Mutations in a minibinder against an L,D-TPase catalytic domain

The target is an L,D-TPase catalytic domain-containing protein from Gammaproteobacteria.

Target sequence: MSCFEKDHLIANYAISSGKNGVGEKINSGCTPRGWHKIYSILGIDLPINSVMVAREWTGEIYSESLATQFPERDWILTRVLQLDGLEPGRNKGGDVDTLHRYIYIHGTPDTTQLGIPGSHGCIRLNNDAIIELAAWATKNTLVYIQ

Starting minibinder, the first incumbent: RSEERTLYLNEANARKGGDASARDAHVNKAMRKLFRALLEGSDDAEELRALLREAFPGMSDEEVEEDVETQLNEEFKEAIKEAFEEQ

Modelled complex:
Amino acid sequence: MSCFEKDHLIANYAISSGKNGVGEKINSGCTPRGWHKIYSILGIDLPINSVMVAREWTGEIYSESLATQFPERDWILTRVLQLDGLEPGRNKGGDVDTLHRYIYIHGTPDTTQLGIPGSHGCIRLNNDAIIELAAWATKNTLVYIQ
Amino acid sequence: RSEERTLYLNEANARKGGDASARDAHVNKAMRKLFRALLEGSDDAEELRALLREAFPGMSDEEVEEDVETQLNEEFKEAIKEAFEEQ
Repeated sequence: MSCFEKDHLIANYAISSGKNGVGEKINSGCTPRGWHKIYSILGIDLPINSVMVAREWTGEIYSESLATQFPERDWILTRVLQLDGLEPGRNKGGDVDTLHRYIYIHGTPDTTQLGIPGSHGCIRLNNDAIIELAAWATKNTLVYIQ
Repeated sequence: RSEERTLYLNEANARKGGDASARDAHVNKAMRKLFRALLEGSDDAEELRALLREAFPGMSDEEVEEDVETQLNEEFKEAIKEAFEEQ
């Protein structure tokens, strides 16, 4: 993931994306392509490893013991950036709507192997990266996925 | 003040996990040209095809045509321009 201000590269982060590759359809497990915007930035004041469910902090802090207790749980940590599609009929509207598929950019446990697909469509960053990104990004920051 | 903030994700590089920093720089330069054309409201399908192929040489002809068709859509052109102006 490359972050730009005008033509200047300001950051580059390792990511993990949808395990089934690219695709816009609901329930595909794919990461949607094309132009998007950041719809919302959530959890900006939360501590690192705050556990998020349905865009809200659960009050839990991620730990290896919590992960051992719930081995099948999907871990959305630290910050959530919601994506909204800008391309009608591709990533906006109907069954190809990125926002209503709940596709995020979010934090993940430090033990997650980035550079390997493994999500159900969300874009996963390590916690330090998502904290930096969430502090820099704004609503309507443009996002292109290919 | 808007600083023209943009994020670019290349799924092929994300999946492979290799060192793609130099390739990312080339892809990012090509994507900046595409973004400029879209903000200016380009109706030139050949220009958009050329820019997509420069950025993503592995795209199939079908994928390129799908992107070009969507990027020429008037509702999309208004949406991307509005998002840029409001960031």

Every structure and every outcome below is computed: the verdicts reflect how good an interface is predicted to be, and no experiment stands behind them.

1. What does Q87L do at the last residue of the binder, exchanging a polar side chain for a greasy one? Result: the mutant comes out behind in the prediction, and the incumbent stays. Binder Gln87 hydrogen-bonds through its side chain to the backbone of target Asn140 and packs against Asn140 and Thr141. With Leu87 the model settles on no reliable binding arrangement. Leucine's side chain cannot hydrogen-bond, which probably matters here.

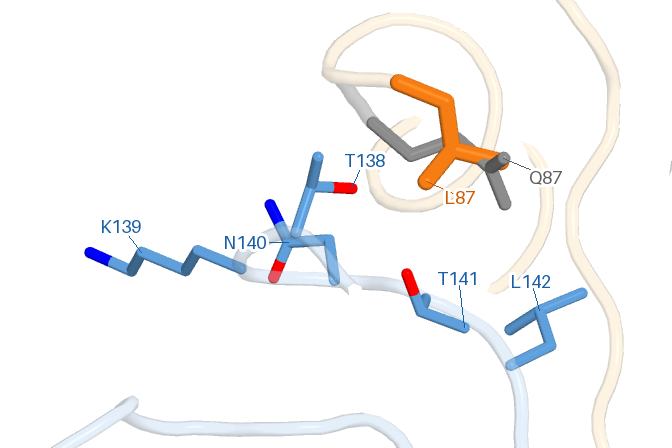
Close-up of Q87L, with the old side chain in gray, the new one in orange and target residues Thr138 to Leu142 in blue. Each close-up shows one of several predicted models, with close polar atoms joined by dashes; the text counts only contacts that most of the models share.

2. How does the binder respond to M31L + F56L + E75L, which place leucine in helix 1, in a loop and in helix 4? Result: predicted affinity falls by a large margin, and the incumbent is kept. In the incumbent, binder Met31 packs on target Trp35 and Tyr144, Phe56 on Tyr144 and Gln146, and Glu75 on Pro88. The mutant's placement on the target is too uncertain to read new contacts. Losing the aromatic ring of Phe56 may contribute, but the three mutations cannot be separated.

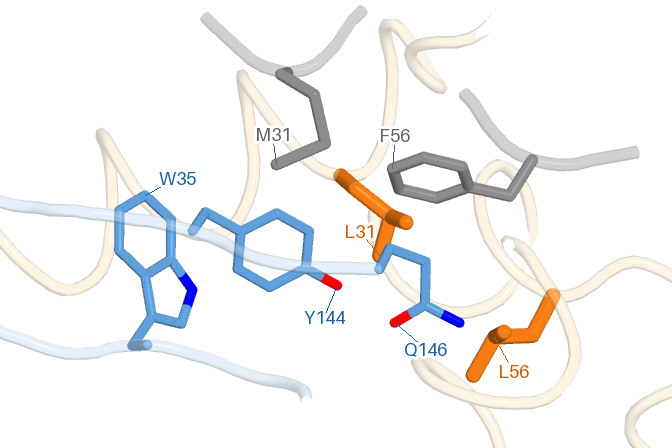
Close-up of M31L and F56L, the mutant laid onto the earlier design's pose, with target Trp35, Tyr144 and Gln146.

3. What follows from E4A + A14V + K16L, three mutations in binder loops? Result: this mutant is predicted to impair binding, so the incumbent remains. Binder Glu4 pairs with target Lys6 through the backbone and also packs on it; Ala14 packs on Ile15; Lys16 only just reaches Gly115. The mutant yields no dependable pose. Removing a negative charge beside a lysine is one plausible cost, though the trial does not isolate it.

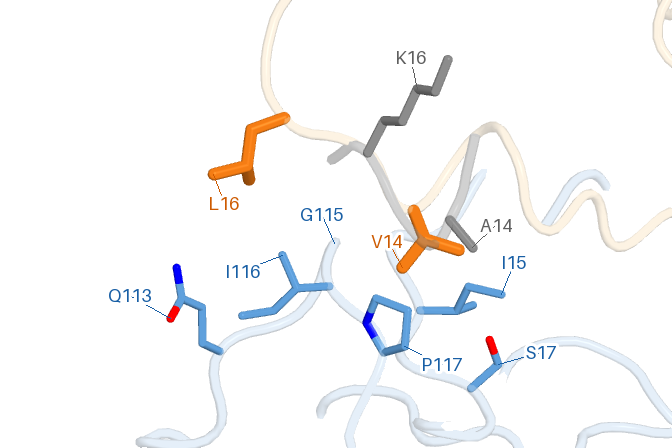
Close-up of A14V and K16L, with target Ile15, Ser17 and the stretch Gln113 to Pro117.

4. What do E4D + Y8N + E63F change at the first loop, strand 1 and helix 3? Result: the mutant comes out behind in the prediction, and the incumbent carries on. Asp4 keeps both of Glu4's contacts with target Lys6. Asn8 keeps the backbone hydrogen bond with Ser2 but loses Tyr8's packing on Phe4, Trp35 and Tyr144. Phe63 packs on Arg33, where Glu63 had made a salt bridge. The missing aromatic ring at position 8 is a likely part of the loss, but not a proven one.

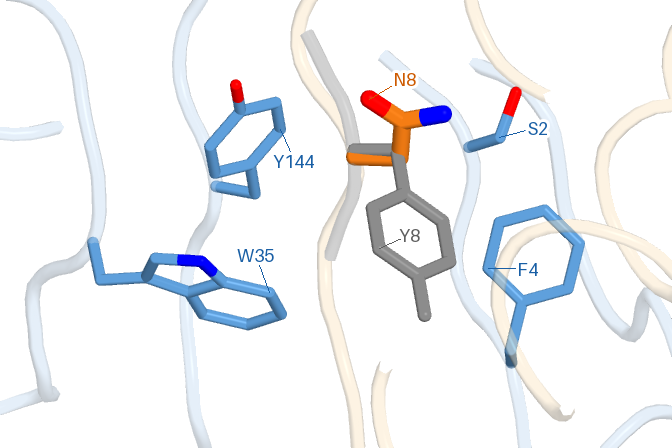
Close-up of Y8N, with target Ser2, Phe4, Trp35 and Tyr144.

5. And if position 8 alone is changed, by Y8K? Result: predicted affinity falls again, and the incumbent holds its place. Tyr8 sits in strand 1, bonded through its backbone to target Ser2 and packed on Phe4, Trp35 and Tyr144. With Lys8 the model finds no trustworthy arrangement. A charged, non-aromatic side chain seems a poor replacement among those rings.

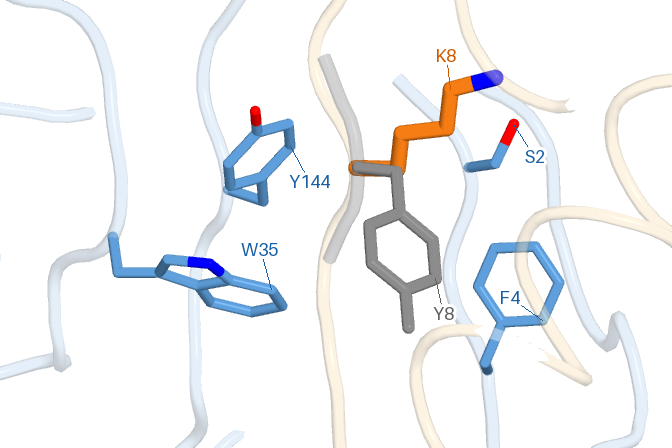
Close-up of Y8K, with target Ser2, Phe4, Trp35 and Tyr144.

6. What does A14Q do in the loop after strand 1, where a small side chain becomes a longer, polar one? Result: this mutant is predicted to improve binding and becomes the incumbent. Ala14 packs only on target Ile15. Gln14 packs on Ile15, Gly115 and Pro117, pairs with Ile15 through the backbone, and hydrogen-bonds through its side chain to Ser17, including that residue's backbone. A few contacts with Met1 and Phe4 disappear elsewhere. Glutamine's added size and hydrogen-bonding ability probably account for the gain.

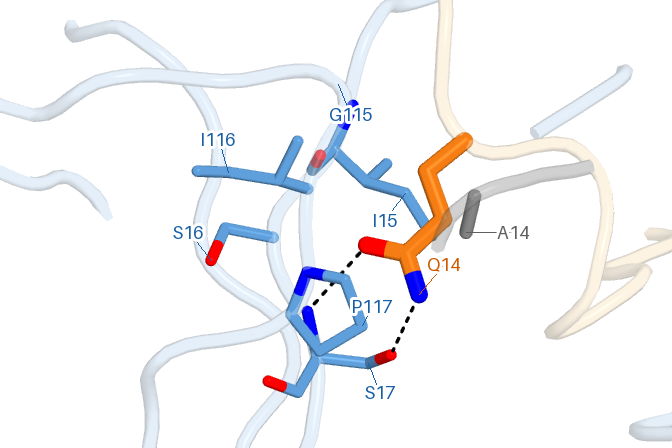
Close-up of A14Q, with target Ile15, Ser16, Ser17, Gly115, Ile116 and Pro117.

7. What is the effect of S2D + F76E, one mutation near the start of the chain and one in helix 4? Result: the mutant comes out far behind in the prediction, leaving the incumbent unchanged. Binder Ser2 offers a backbone hydrogen bond to target Lys6, while Phe76 packs on Trp35, Leu86 and Glu87. The mutant has no settled pose. Glu76 would bring a negative charge to a partly greasy site that already holds target Glu87, a plausible source of trouble, although S2D may share the blame.

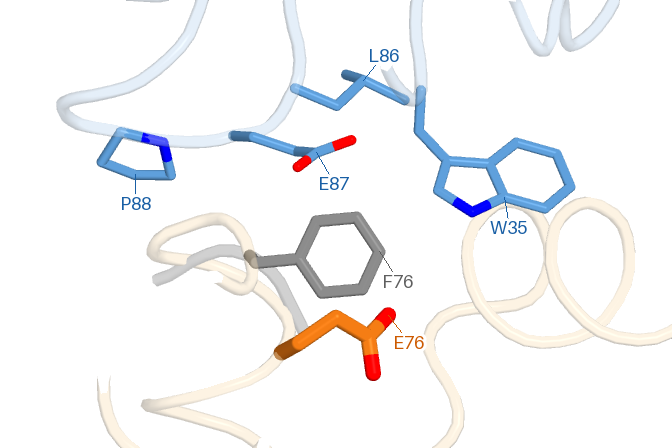
Close-up of F76E, the mutant laid onto the earlier design's pose, with target Trp35, Leu86, Glu87 and Pro88.

8. How do E4D + L9I + F35I, conservative in charge or greasiness, fare in the first loop, strand 1 and helix 1? Result: predicted affinity rises, and this mutant is the new incumbent. Asp4 retains its contacts with target Lys6. Ile9 keeps Ile123, Ile145 and both backbone pairings, with Tyr144 and Gln146, while trading Ile15 for Met1. Ile35 loses Phe35's packing on Trp35 and Leu142. Elsewhere, binder Leu7 gains Met1, Met31 gains Tyr144 and Phe84 gains Leu142. These small gains may outweigh the loss at position 35, but no single mutation can claim the credit.

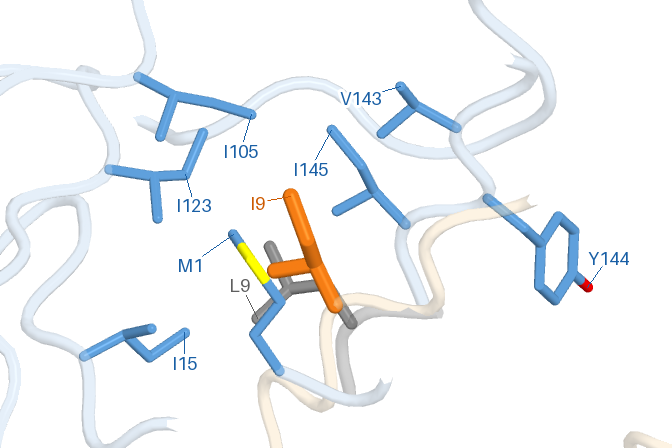
Close-up of L9I, with target Met1, Ile15, Ile105, Ile123, Val143, Tyr144 and Ile145.

9. What does D24L do in helix 1, where the incumbent's Asp24 has no lasting contact with the target? Result: the mutant comes out ahead in the prediction and takes over as the incumbent. Leu24 packs on target Ser2, Phe4 and Leu9. Meanwhile binder Arg5 loses its backbone pairing with Leu142 and its packing on Thr141, and Thr6 leaves Leu142. The likeliest reason is that a greasy side chain suits this largely nonpolar patch better than a charged one.

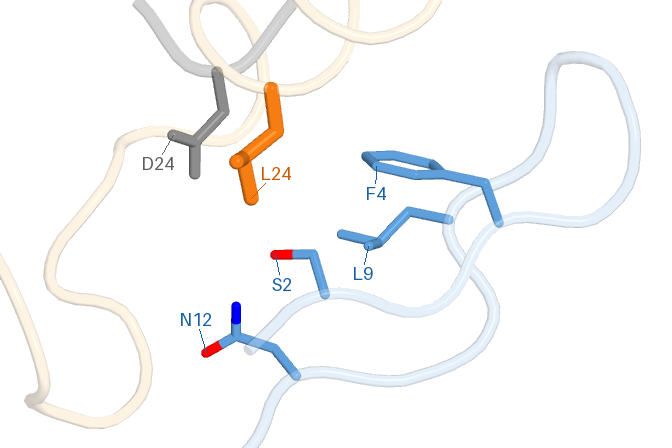
Close-up of D24L, the old binder laid onto the new pose, with target Ser2, Phe4, Leu9 and Asn12.

10. What happens with R5A + I80P + F84W, spread over strand 1 and helix 4? Result: predicted affinity drops sharply, and the incumbent stays. Binder Arg5 forms a salt bridge with target Glu5 and packs on Trp136; Ile80 packs on Trp35, Leu86 and Leu142; Phe84 merely approaches Leu142. No reliable pose emerges for the mutant. Proline tends to break helices, so I80P is a reasonable suspect, but its share cannot be measured here.

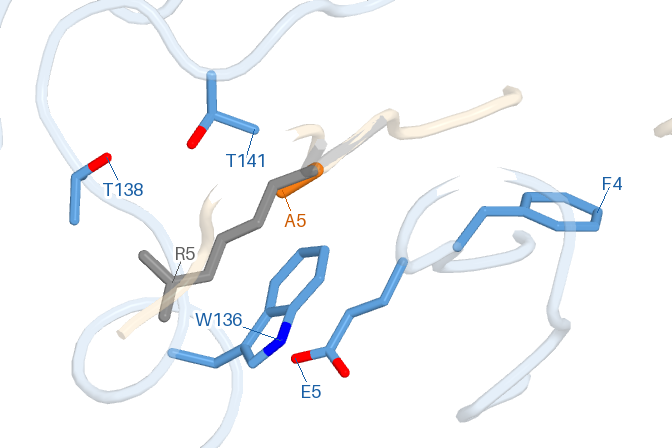
Close-up of R5A, with target Phe4, Glu5, Trp136, Thr138 and Thr141.

11. Can the loop after strand 1 be recast by E11W + Q14G + R15P? Result: the mutant is level with the incumbent in the prediction, so the incumbent is retained. Trp11 still packs on target Val22 and adds Gly21 and Pro117, but gives up Glu11's packing on Thr31, Ile145 and Gln146. Gly14 loses the hydrogen bonds and packing of Gln14. Pro15 touches Ala14 instead of Gly115. Gains and losses may offset one another; the contacts do not show how.

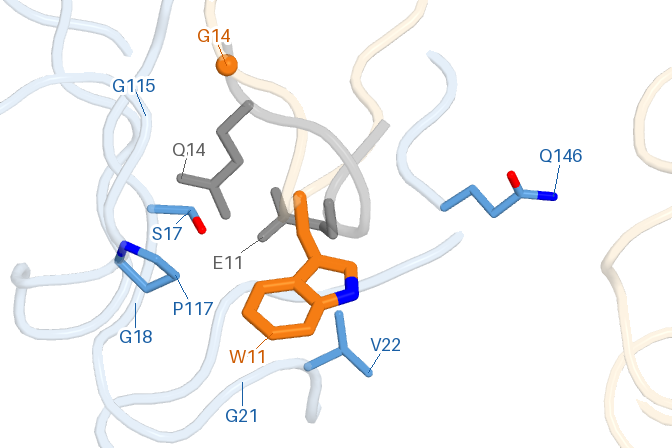
Close-up of E11W and Q14G, with target Ser17, Gly18, Gly21, Val22, Gly115, Pro117 and Gln146.

12. What do D4A + R5F + R32Y do, removing charges from the first loop, strand 1 and helix 1? Result: this mutant is predicted to impair binding, and the incumbent remains. Ala4 keeps the backbone pairing with target Lys6 but not the packing. Phe5 packs on Glu5 and Trp136 and pairs with the backbone of Leu142, yet Arg5's salt bridge with Glu5 is gone. Tyr32 touches Lys6 and Asp7 without Arg32's salt bridge to Asp7. Losing those opposite-charge pairs probably costs more than the new contacts return.

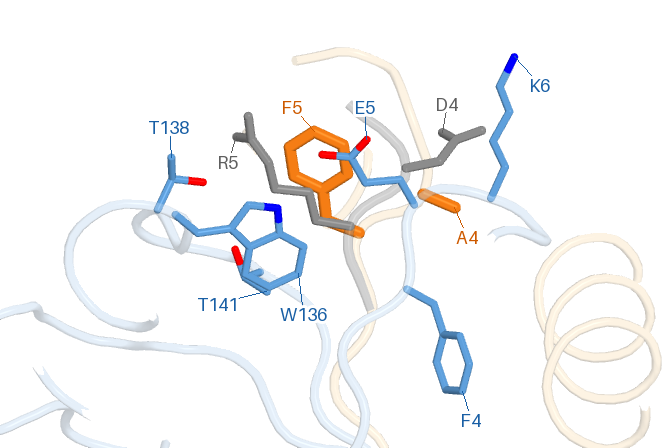
Close-up of R5F and D4A, with target Phe4, Glu5, Lys6, Trp136, Thr138 and Thr141.

13. What is the outcome of K16P + N28G, in a loop and in helix 1? Result: predicted affinity rises, and the mutant becomes the incumbent. Pro16 packs on target Asn12 and Tyr13, whereas Lys16 packed on Ala14. Gly28 gives up Asn28's packing on Phe4 and its side-chain hydrogen bond to the backbone of Lys6. Elsewhere, binder Thr6 regains Leu142, Tyr8 regains Phe4 and Arg15 packs on Ala14. Proline's rigidity may suit the loop, but the two mutations are not separated.

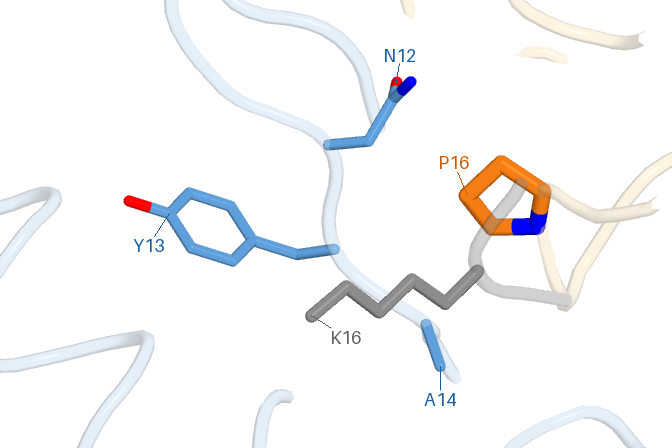
Close-up of K16P, with target Asn12, Tyr13 and Ala14.

14. Does the shape of the greasy side chain matter in strand 1, as tested by L7I? Result: prediction finds no real difference, and the incumbent is kept. Ile7 holds on to target Met1, Trp136 and Val143 and to both backbone pairings, with Leu142 and Tyr144. It drops Leu7's packing on Cys3 and Leu133 and picks up Thr141. The two side chains are equally large and both nonpolar, which fits the tie.

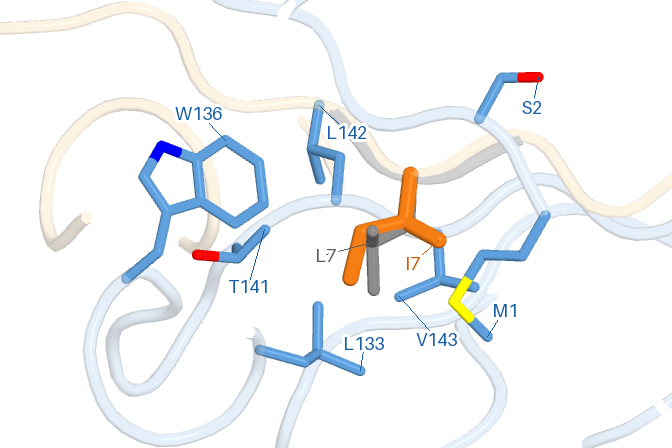
Close-up of L7I, with target Met1, Ser2, Leu133, Trp136, Thr141, Leu142 and Val143.

15. What do A25E + A79Q add in helices 1 and 4? Result: the mutant neither gains nor loses appreciably in predicted affinity, so the incumbent stays. Ala25 has no lasting target contact, and Glu25 comes only marginally near Asp7 and Leu9. Gln79 packs on target Leu86, just as Ala79 does. With so little altered at the interface, a tie is unsurprising.

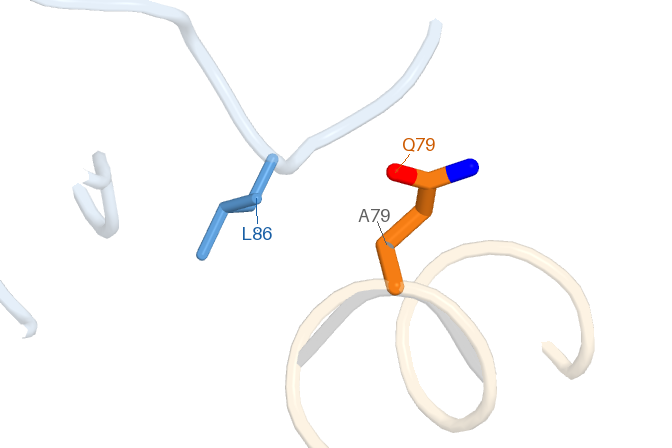
Close-up of A79Q, with target Leu86.

16. How does M31L + E75A + A79Q affect helices 1 and 4? Result: the mutant comes out behind in the prediction, and the incumbent holds. Leu31 packs on target Trp35 rather than on Phe4, as Met31 does. Ala75 nearly loses Glu75's packing on Pro88, while Gln79 stays on Leu86. A79Q also appears in the level mutant with A25E, so suspicion leans towards the other two mutations, without settling between them.

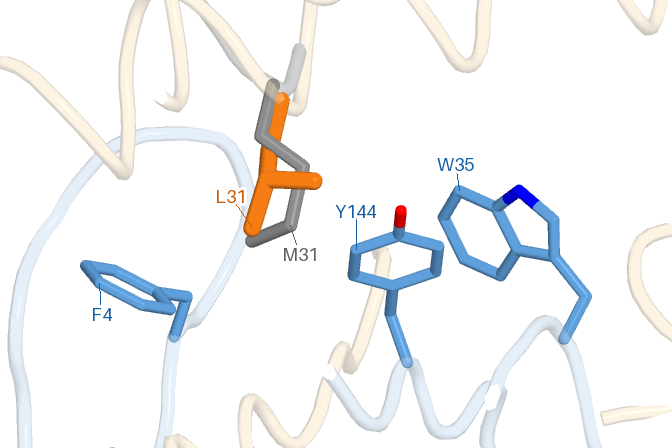
Close-up of M31L, with target Phe4, Trp35 and Tyr144.

17. What if acids enter strand 1 and the following loop through L7E + Q14E? Result: predicted affinity falls, and the incumbent is not replaced. Glu7 keeps both backbone pairings and its packing on target Trp136 and Val143, but loses Met1, Cys3 and Leu133. Glu14 loses Gln14's hydrogen bonds with Ile15 and Ser17. A negative charge probably fits poorly in the greasy pocket around position 7, though Q14E may also contribute.

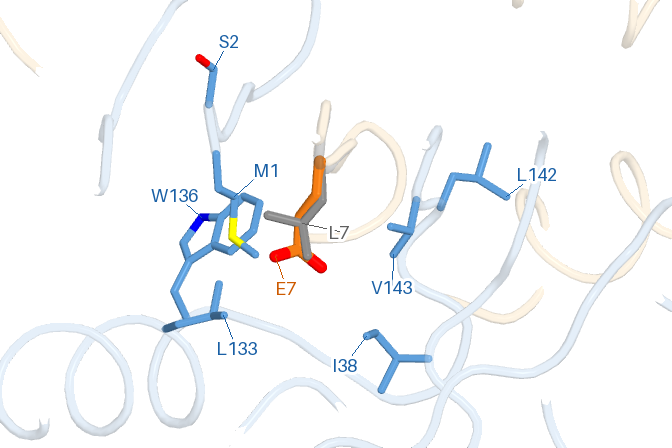
Close-up of L7E, with target Met1, Ser2, Ile38, Leu133, Trp136, Leu142 and Val143.

The overall best is the mutant made by K16P + N28G, which also carries A14Q, E4D, L9I, F35I and D24L. It is predicted to bind far better than the starting design.

Final sequence: RSEDRTLYINEANQRPGGDASARLAHVGKAMRKLIRALLEGSDDAEELRALLREAFPGMSDEEVEEDVETQLNEEFKEAIKEAFEEQ

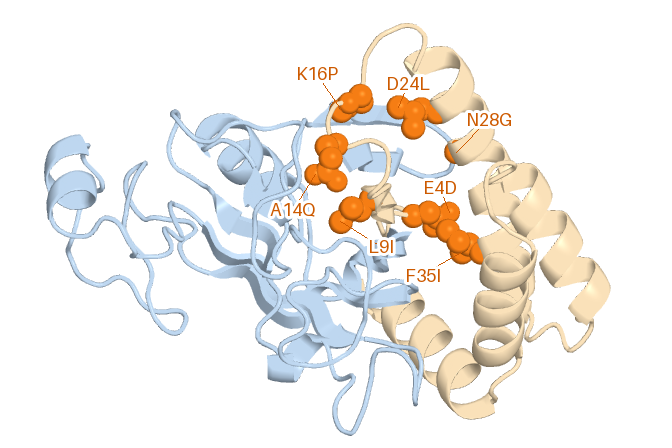
The whole final complex, target in pale blue and binder in pale orange, with side chains that differ from the start as orange spheres.

What does this target want from a binder? The predictions favor a first strand, binder residues 5 to 9, that pairs with the target's backbone and presents a greasy side chain at position 7, where leucine and isoleucine tie, and tyrosine at position 8, where lysine alone is enough to lose ground. Isoleucine serves well at position 9, though it arrived in company. Two single mutations give the clearest gains: glutamine at 14, which reaches target Ser17, and leucine at 24, which covers a nonpolar patch. Position 14 is not absolute, since glycine there appears in a level mutant. Gln87 is worth keeping, as leucine alone in its place is predicted to impair binding.

Other lessons are softer because mutations came together. An acid at 4 and arginines at 5 and 32 match nearby target charges, and every mutant that removes one of them comes out behind. Proline at 16 and glycine at 28 belong to an improved pair. Phe76 and Ile80 pack around target Trp35 and Leu86, and the mutants that put glutamate at 76 or proline at 80 fall far behind. Met31 and Glu75 also look better left alone, though they were only ever changed together. What to avoid, then, is charge in the greasy pockets, loss of the ring at position 8, and proline within the contacting helix.